Mutations in an antibody Fv against a YlxR domain-containing protein

The target is a YlxR domain-containing protein from Bacillota: MKTKKVPMRMCLSCRTMKPKKDLIRIVLSQDNKVLMDLTGKKNGRGAYICDDLECFLKAKKSRNIERTFSVVNDDIIYNDLEEYINRKR

The starting Fv, numbered sequentially along each chain, is: VH: EVQLVQSGAEVKKPGSSVKVSCKASGGIFSDQDFSWVRQAPGQGLEWMGVIFPSVDKANYAQKFQGRVTITADESTSTAYMELSSLRSEDTAVYYCARATPPFTYLDSWGQGTLVTVSS VL: NFMLTQPHSVSESPGKTVTISCTRSSGTYDDNKVQWYQQRPGSAPTTVIYENSQRPSGVPDRFSGSIDSSSNSASLTISGLKTEDEADYYCQSNGDDGTEWVFGGGTKLTVL

Structure prediction before any mutation:
Amino acid sequence: MKTKKVPMRMCLSCRTMKPKKDLIRIVLSQDNKVLMDLTGKKNGRGAYICDDLECFLKAKKSRNIERTFSVVNDDIIYNDLEEYINRKR
Amino acid sequence: EVQLVQSGAEVKKPGSSVKVSCKASGGIFSDQDFSWVRQAPGQGLEWMGVIFPSVDKANYAQKFQGRVTITADESTSTAYMELSSLRSEDTAVYYCARATPPFTYLDSWGQGTLVTVSS
Amino acid sequence: NFMLTQPHSVSESPGKTVTISCTRSSGTYDDNKVQWYQQRPGSAPTTVIYENSQRPSGVPDRFSGSIDSSSNSASLTISGLKTEDEADYYCQSNGDDGTEWVFGGGTKLTVL
């Protein structure tokens, strides 16, 4: 019989499947704001990005978060992501 | 709104190859992911693979690994599926379909391309 | 590596309600969401439900989706059946590793 593995999601930047726990979830809230969701429980359409600087920098340069959610965004989500990713340094 | 227009029907001999095109209009081509799904006459849907134009990377269903090549040309906004070593059981309608990030469903479908492989 | 099992056919009268099941052999729909597609004869499929229970714009609210974790099953429910609902219906989900997509075998809905 088949065995279960951890849930996998695709990173928005590198398009690599990774365990959901190794990714940062980004969600479009009901207020049309794009937020980090560290709990995984916020309602809304979610996208995922690797918890690493390379994938973050690619997302920031290409503005792919705004295109994914079809929104105009200021830089709040990118500032929040950068702060979170750099927490280990 | 994204529209997907596929190339016309083809009749092929066993052992040959077919390359089906899928021209996308609407949206930014590289932000979209394109899957190929086939359907043999009277049968169900079968996923073949996906292309991610933003990183020029394809993933294939294991059943088709080695026979299918899926590519994209951003300059013409066109995705392609090539299936080689054709057999009679490859006779099917081949659909392209757009996958919406975060890549959980197919939200736009092409009209389908009938490929007939005569024995 | 997993299968999605649907009944081969269902039928019901106009105005009534029908439910089409889709049972997953491994994994859960909490982790790998189910989509439902409608295909009328001679036409490309269209999405009627995504992410277990969400409706695309333009899909009537008489189409609904749900999951039952205890039976590892998803359901497409169509209430107020109309003759135009006569079609094949496919469920689809991702495998445990997220890379391979699987369709159910399809269910032919006949509206008598």

All structures and binding effects described here, however plausible, are computed rather than measured.

The first variant carries heavy I28->Q, replacing a CDR-H1 isoleucine that grazes target R67. Predicted binding stays put, and the starting design remains the current lead. The glutamine finds no lasting partner, so the original contact probably contributes little.

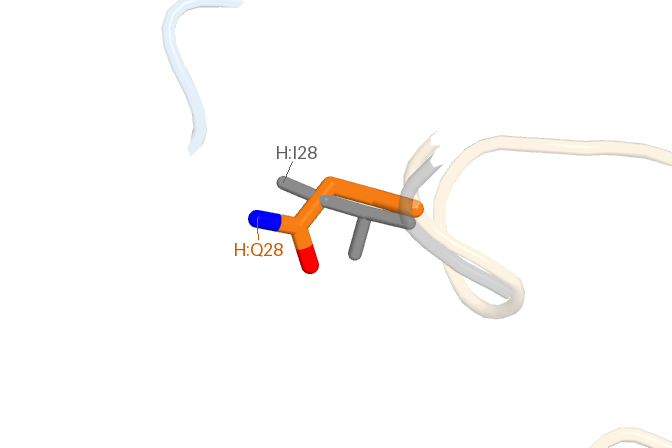
Heavy I28->Q, with the old side chain gray and the new one orange; target residues, blue in close-ups, are here too distant to draw. These views use one predicted model apiece and draw its polar contacts as dashes; the discussion ignores those that don't recur across predictions.

Light D30->W and D96->W replace aspartates that brush target R9 and target K5 and V6, respectively. The computed consequence for complex formation is no real difference. Light W30 makes no stable contact, while light W96 lies against target K5, V6 and M8. Extra packing here apparently need not bring a net benefit.

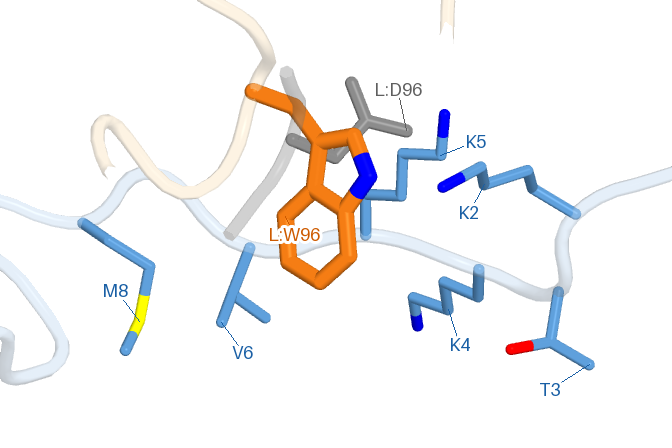
Light D96->W with target K2 through V6 and M8.

Light S26->Q and G27->E alter positions without target partners, while light T99->F replaces a residue resting on target M17. Adding them should leave binding much the same. The phenylalanine loses that contact, but light D31 gains a salt bridge to target K20, so small losses and gains may cancel.

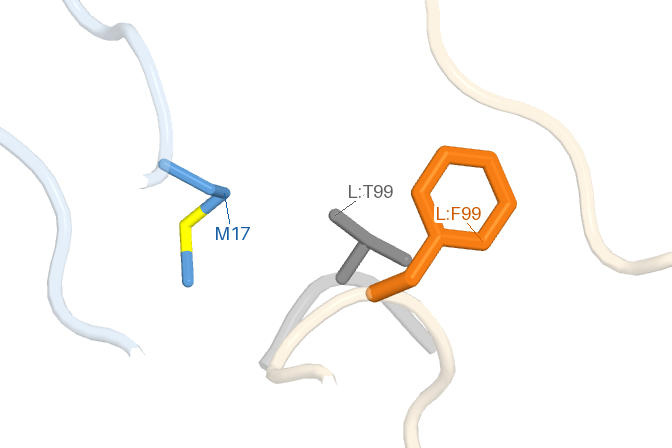
Light T99->F with target M17.

Heavy K57->L changes a residue with no regular contact, and light D97->M one that skims target M8 and M17. Predicted binding goes down sharply. The variant cannot be placed reliably on the target, and the sparse original contacts do not explain why.

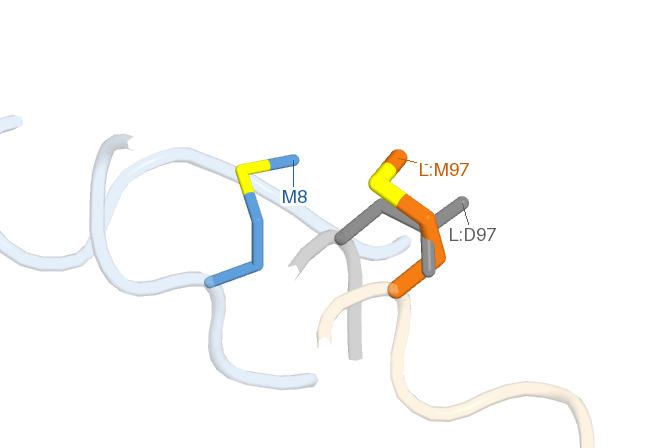
Light D97->M with target M8.

Heavy F52->K and F103->L replace two rings that lie against target M10, the first also meeting target R15. The modelled result is a large loss, with no dependable binding geometry. Aromatic rings suit methionine, and a lysine could repel the arginine, so either mutation may be responsible.

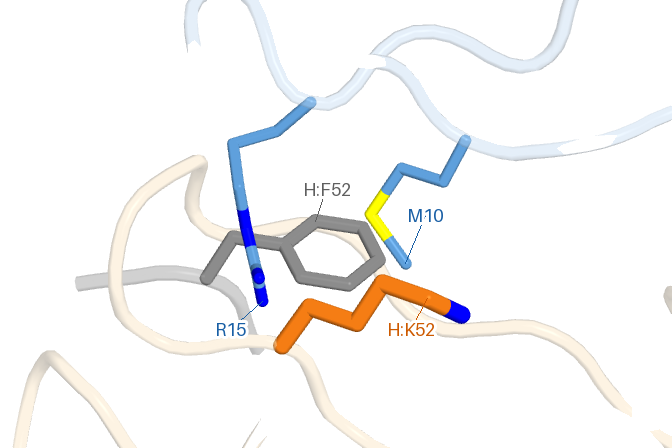
Heavy F52->K with target M10 and R15.

Heavy D33->Q alters the salt-bridge partner of target R15. It comes with light D31->L, at a residue that contacts target P7 and makes a backbone hydrogen bond with target R9. The pair should make binding far weaker. No convincing complex emerges, plausibly because this basic surface needs at least one of these acids.

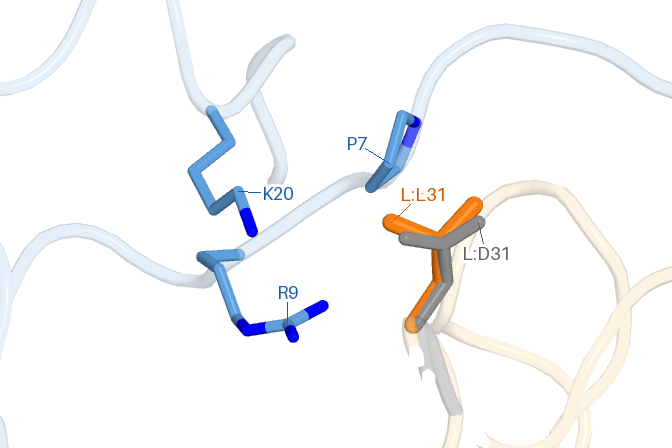
Light D31->L with target P7, R9 and K20.

Heavy D33->I changes the same salt-bridging residue, alongside heavy S54->I and T100->S, whose original side chains graze target R15 and R45, respectively. Predicted binding goes down, and the starting design is still the current lead. The new geometry is uncertain, but losing the charge pair is a likely cause.

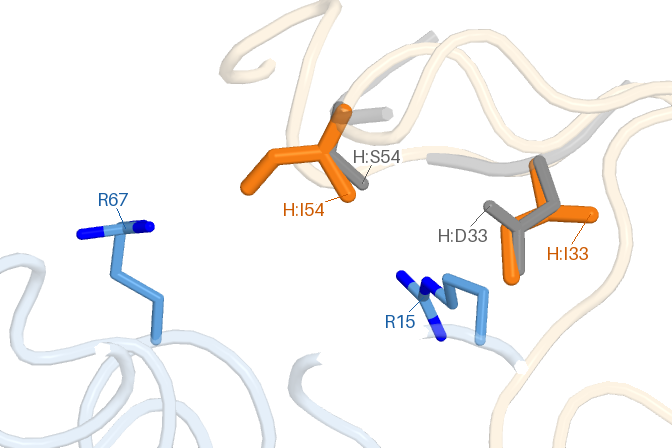
Heavy S54->I and D33->I with target R15 and R67.

Light Y50->L, in the framework, and light Q54->Y, in CDR-L2, change residues that have no persistent target contact. The computed consequence is a gain, and this variant becomes the current lead. The Fv shifts, laying light Y54 across target L28, S29, Q30, G44 and R45, while light L50 just reaches that arginine. Heavy P101 and P102 also gain contacts with target A47 and Y48. The broad tyrosine ring probably helps, although the two mutations cannot be separated here.

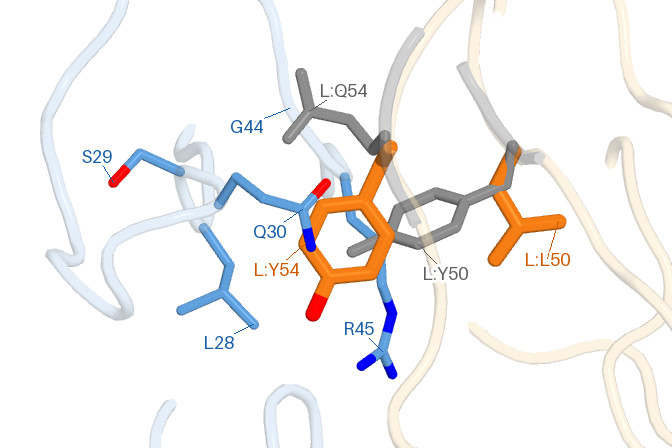
Light Q54->Y and Y50->L with target L28, S29, Q30, G44 and R45.

Light Y54->Q takes that ring off its patch, while heavy D33->L and V55->R replace residues that pair with and lean on target R15, respectively. Adding these should make binding much weaker. No reliable complex is obtained. Removing an acid and adding a positive charge beside target R15 may well cause repulsion.

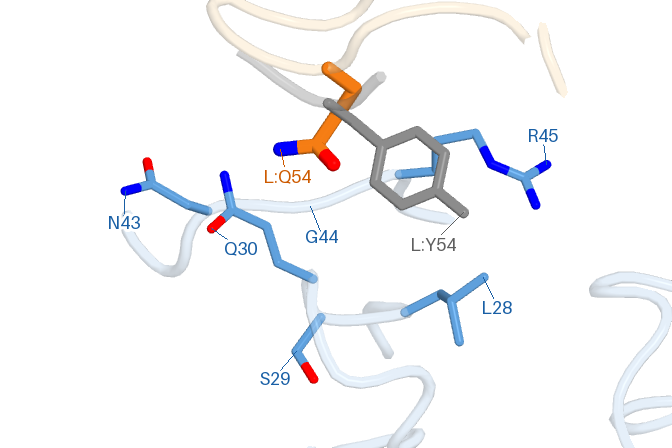
Light Y54->Q with target L28 through Q30 and N43 through R45.

Heavy S30->T and D33->F alter a glancing contact and the salt bridge with target R15, and light Y54->T replaces the ring on the patch around target R45. Predicted binding falls steeply, leaving the geometry unresolved. Every variant lacking heavy D33 fares worse, which suggests that its charge matters, though it never changes alone.

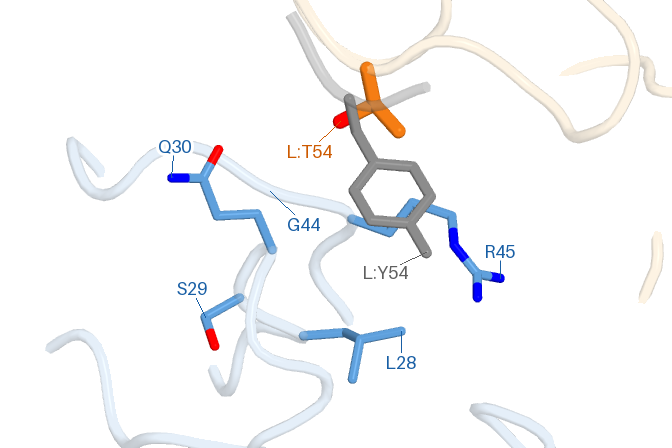
Light Y54->T with target L28, S29, Q30, G44 and R45.

Heavy Q32->K changes a residue without a partner, heavy F103->Y one against target M10 and R15, and light Y54->E the same tyrosine. The modelled effect on complex formation is negligible, so the current lead stands. Light E54 loses the patch, whereas heavy Y103 keeps its packing and adds a hydrogen bond to target R15, which may compensate.

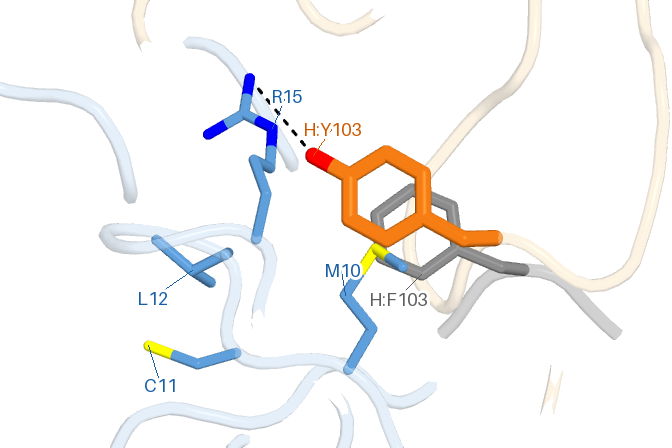
Heavy F103->Y with target M10, C11, L12 and R15.

Heavy S54->I and light S53->N replace serines that brush target R15 and target Q30 and N43, respectively, while light Y54->K replaces the ring beside target R45. Together they should weaken binding. The Fv moves, and although heavy I54 settles against target R15, neither new light residue holds a contact. Lysine probably suits the neighbourhood of an arginine poorly.

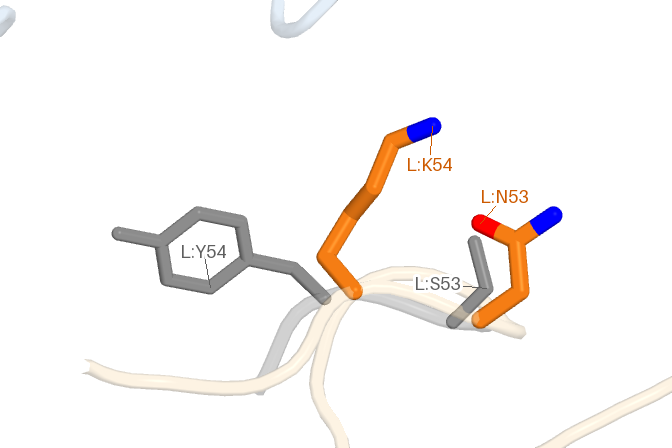
Light Y54->K and S53->N, with no target residue near enough to draw.

Heavy P102->N replaces a CDR-H3 proline lying on target G46 and Y48. It comes with light S53->N and Y54->Q, at the patch spanning target Q30 and R45. The predicted consequence is a gain, and all three pass into the current lead. In a shifted complex, heavy N102 hydrogen-bonds to the backbone of target G46 and meets target T68, while heavy P101 reaches target R67. Light Q54 retains only target R45, and light N53 has no partner. The reseated CDR-H3 is a plausible cause, but no variant isolates it.

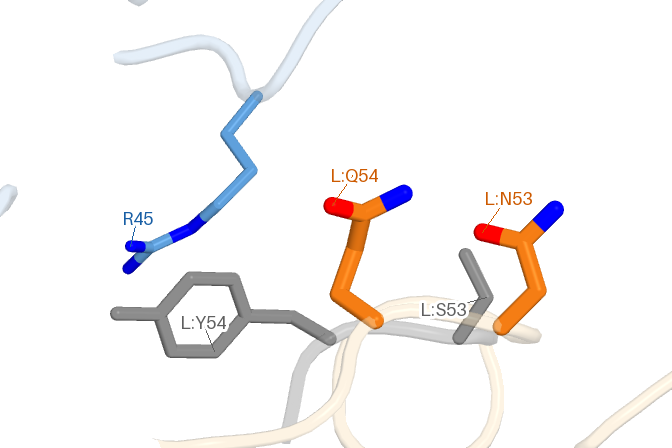
Light Y54->Q and S53->N with target R45.

Light Q54->Y, made alone, replaces the glutamine now resting on target R45. It should make binding tighter, and the variant becomes the current lead. Tyrosine contacts the same arginine, so the benefit probably lies in the quality of the contact: an aromatic face offers more surface and can attract a positive charge.

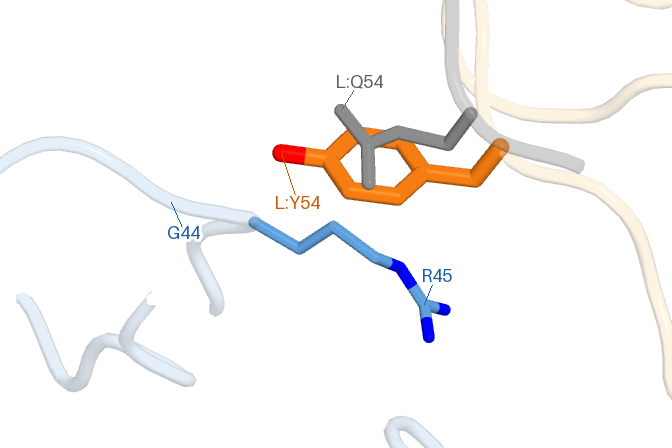
Light Q54->Y with target G44 and R45.

Heavy F52->D replaces the ring against target M10 and R15. Predicted binding goes down. The aspartate forms a salt bridge with target R15 but gives up the methionine, and the Fv shifts, bringing heavy R98 near the like-charged target R45. The added charge pair apparently cannot repay the lost packing.

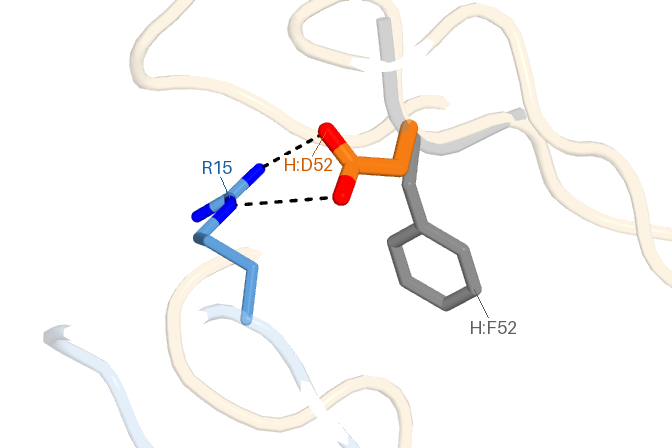
Heavy F52->D with target R15.

Light L50->Y changes a residue against target R45, light N94->R one without a partner, and light T99->D one that grazes target M17. The computed result is a loss. The tyrosine and aspartate keep those contacts, but light R94 sits near target R9, and several heavy-chain contacts disappear. Repulsion between the arginines may contribute.

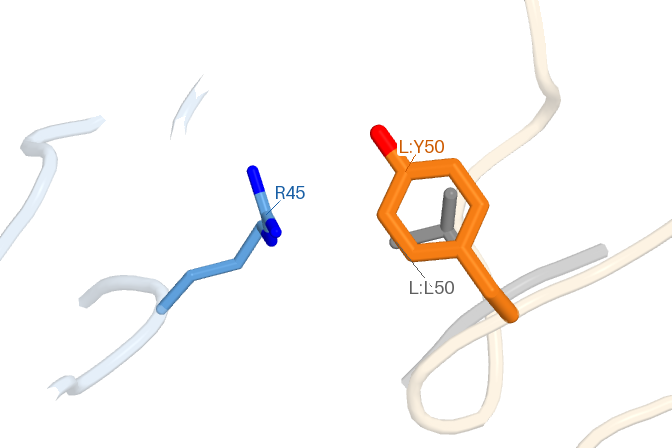
Light L50->Y with target R45.

Heavy F52->I puts a branched aliphatic side chain in place of the ring on target M10 and R15. It should make binding weaker. Isoleucine keeps the arginine contact but, like aspartate, misses the methionine, suggesting that this position needs the reach of a ring as well as hydrophobicity.

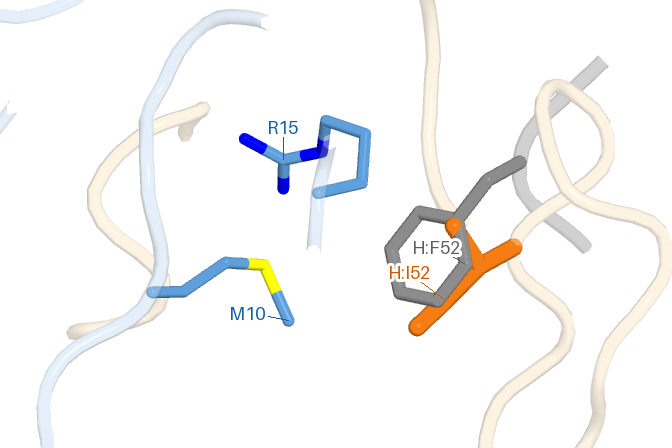
Heavy F52->I with target M10 and R15.

The best design overall carries heavy P102->N with light Y50->L, S53->N and Q54->Y, and is predicted to bind far better than the start: VH: EVQLVQSGAEVKKPGSSVKVSCKASGGIFSDQDFSWVRQAPGQGLEWMGVIFPSVDKANYAQKFQGRVTITADESTSTAYMELSSLRSEDTAVYYCARATPNFTYLDSWGQGTLVTVSS VL: NFMLTQPHSVSESPGKTVTISCTRSSGTYDDNKVQWYQQRPGSAPTTVILENNYRPSGVPDRFSGSIDSSSNSASLTISGLKTEDEADYYCQSNGDDGTEWVFGGGTKLTVL

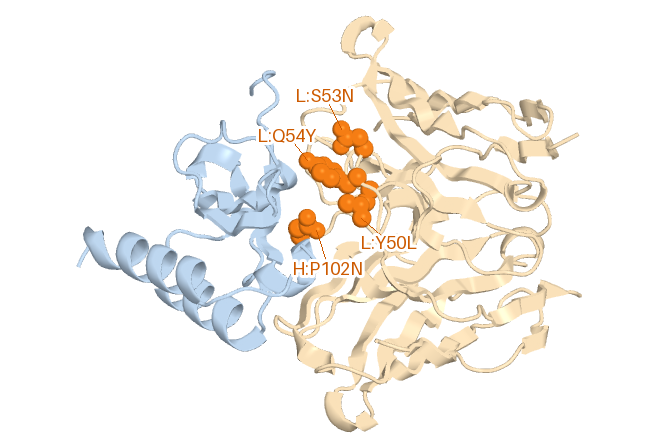
The final complex, with the target pale blue, the binder pale orange and side chains that differ from the start as orange spheres.

For this target, the predictions favor a binder that meets exposed arginines with both acids and rings. Around target M10 and R15, that means aspartate at heavy 33, phenylalanine at heavy 52 and an aromatic residue at heavy 103, with heavy V55 packing alongside. Target R45 is best served by tyrosine at light 54, supported by light L50 and a salt bridge from light E51. Heavy D31, P101 and N102 cover the target helix between S62 and T68, while light D31 holds target P7 and R9.

The predictions argue against trading the heavy F52 ring for a smaller side chain, even one that adds a salt bridge. Less directly, since the evidence comes from combined mutations, they disfavor removing heavy D33 or placing positive charges near target R9, R15 or R45. Extra aromatic bulk in CDR-L1 and CDR-L3 brings no predicted benefit in the combinations tried.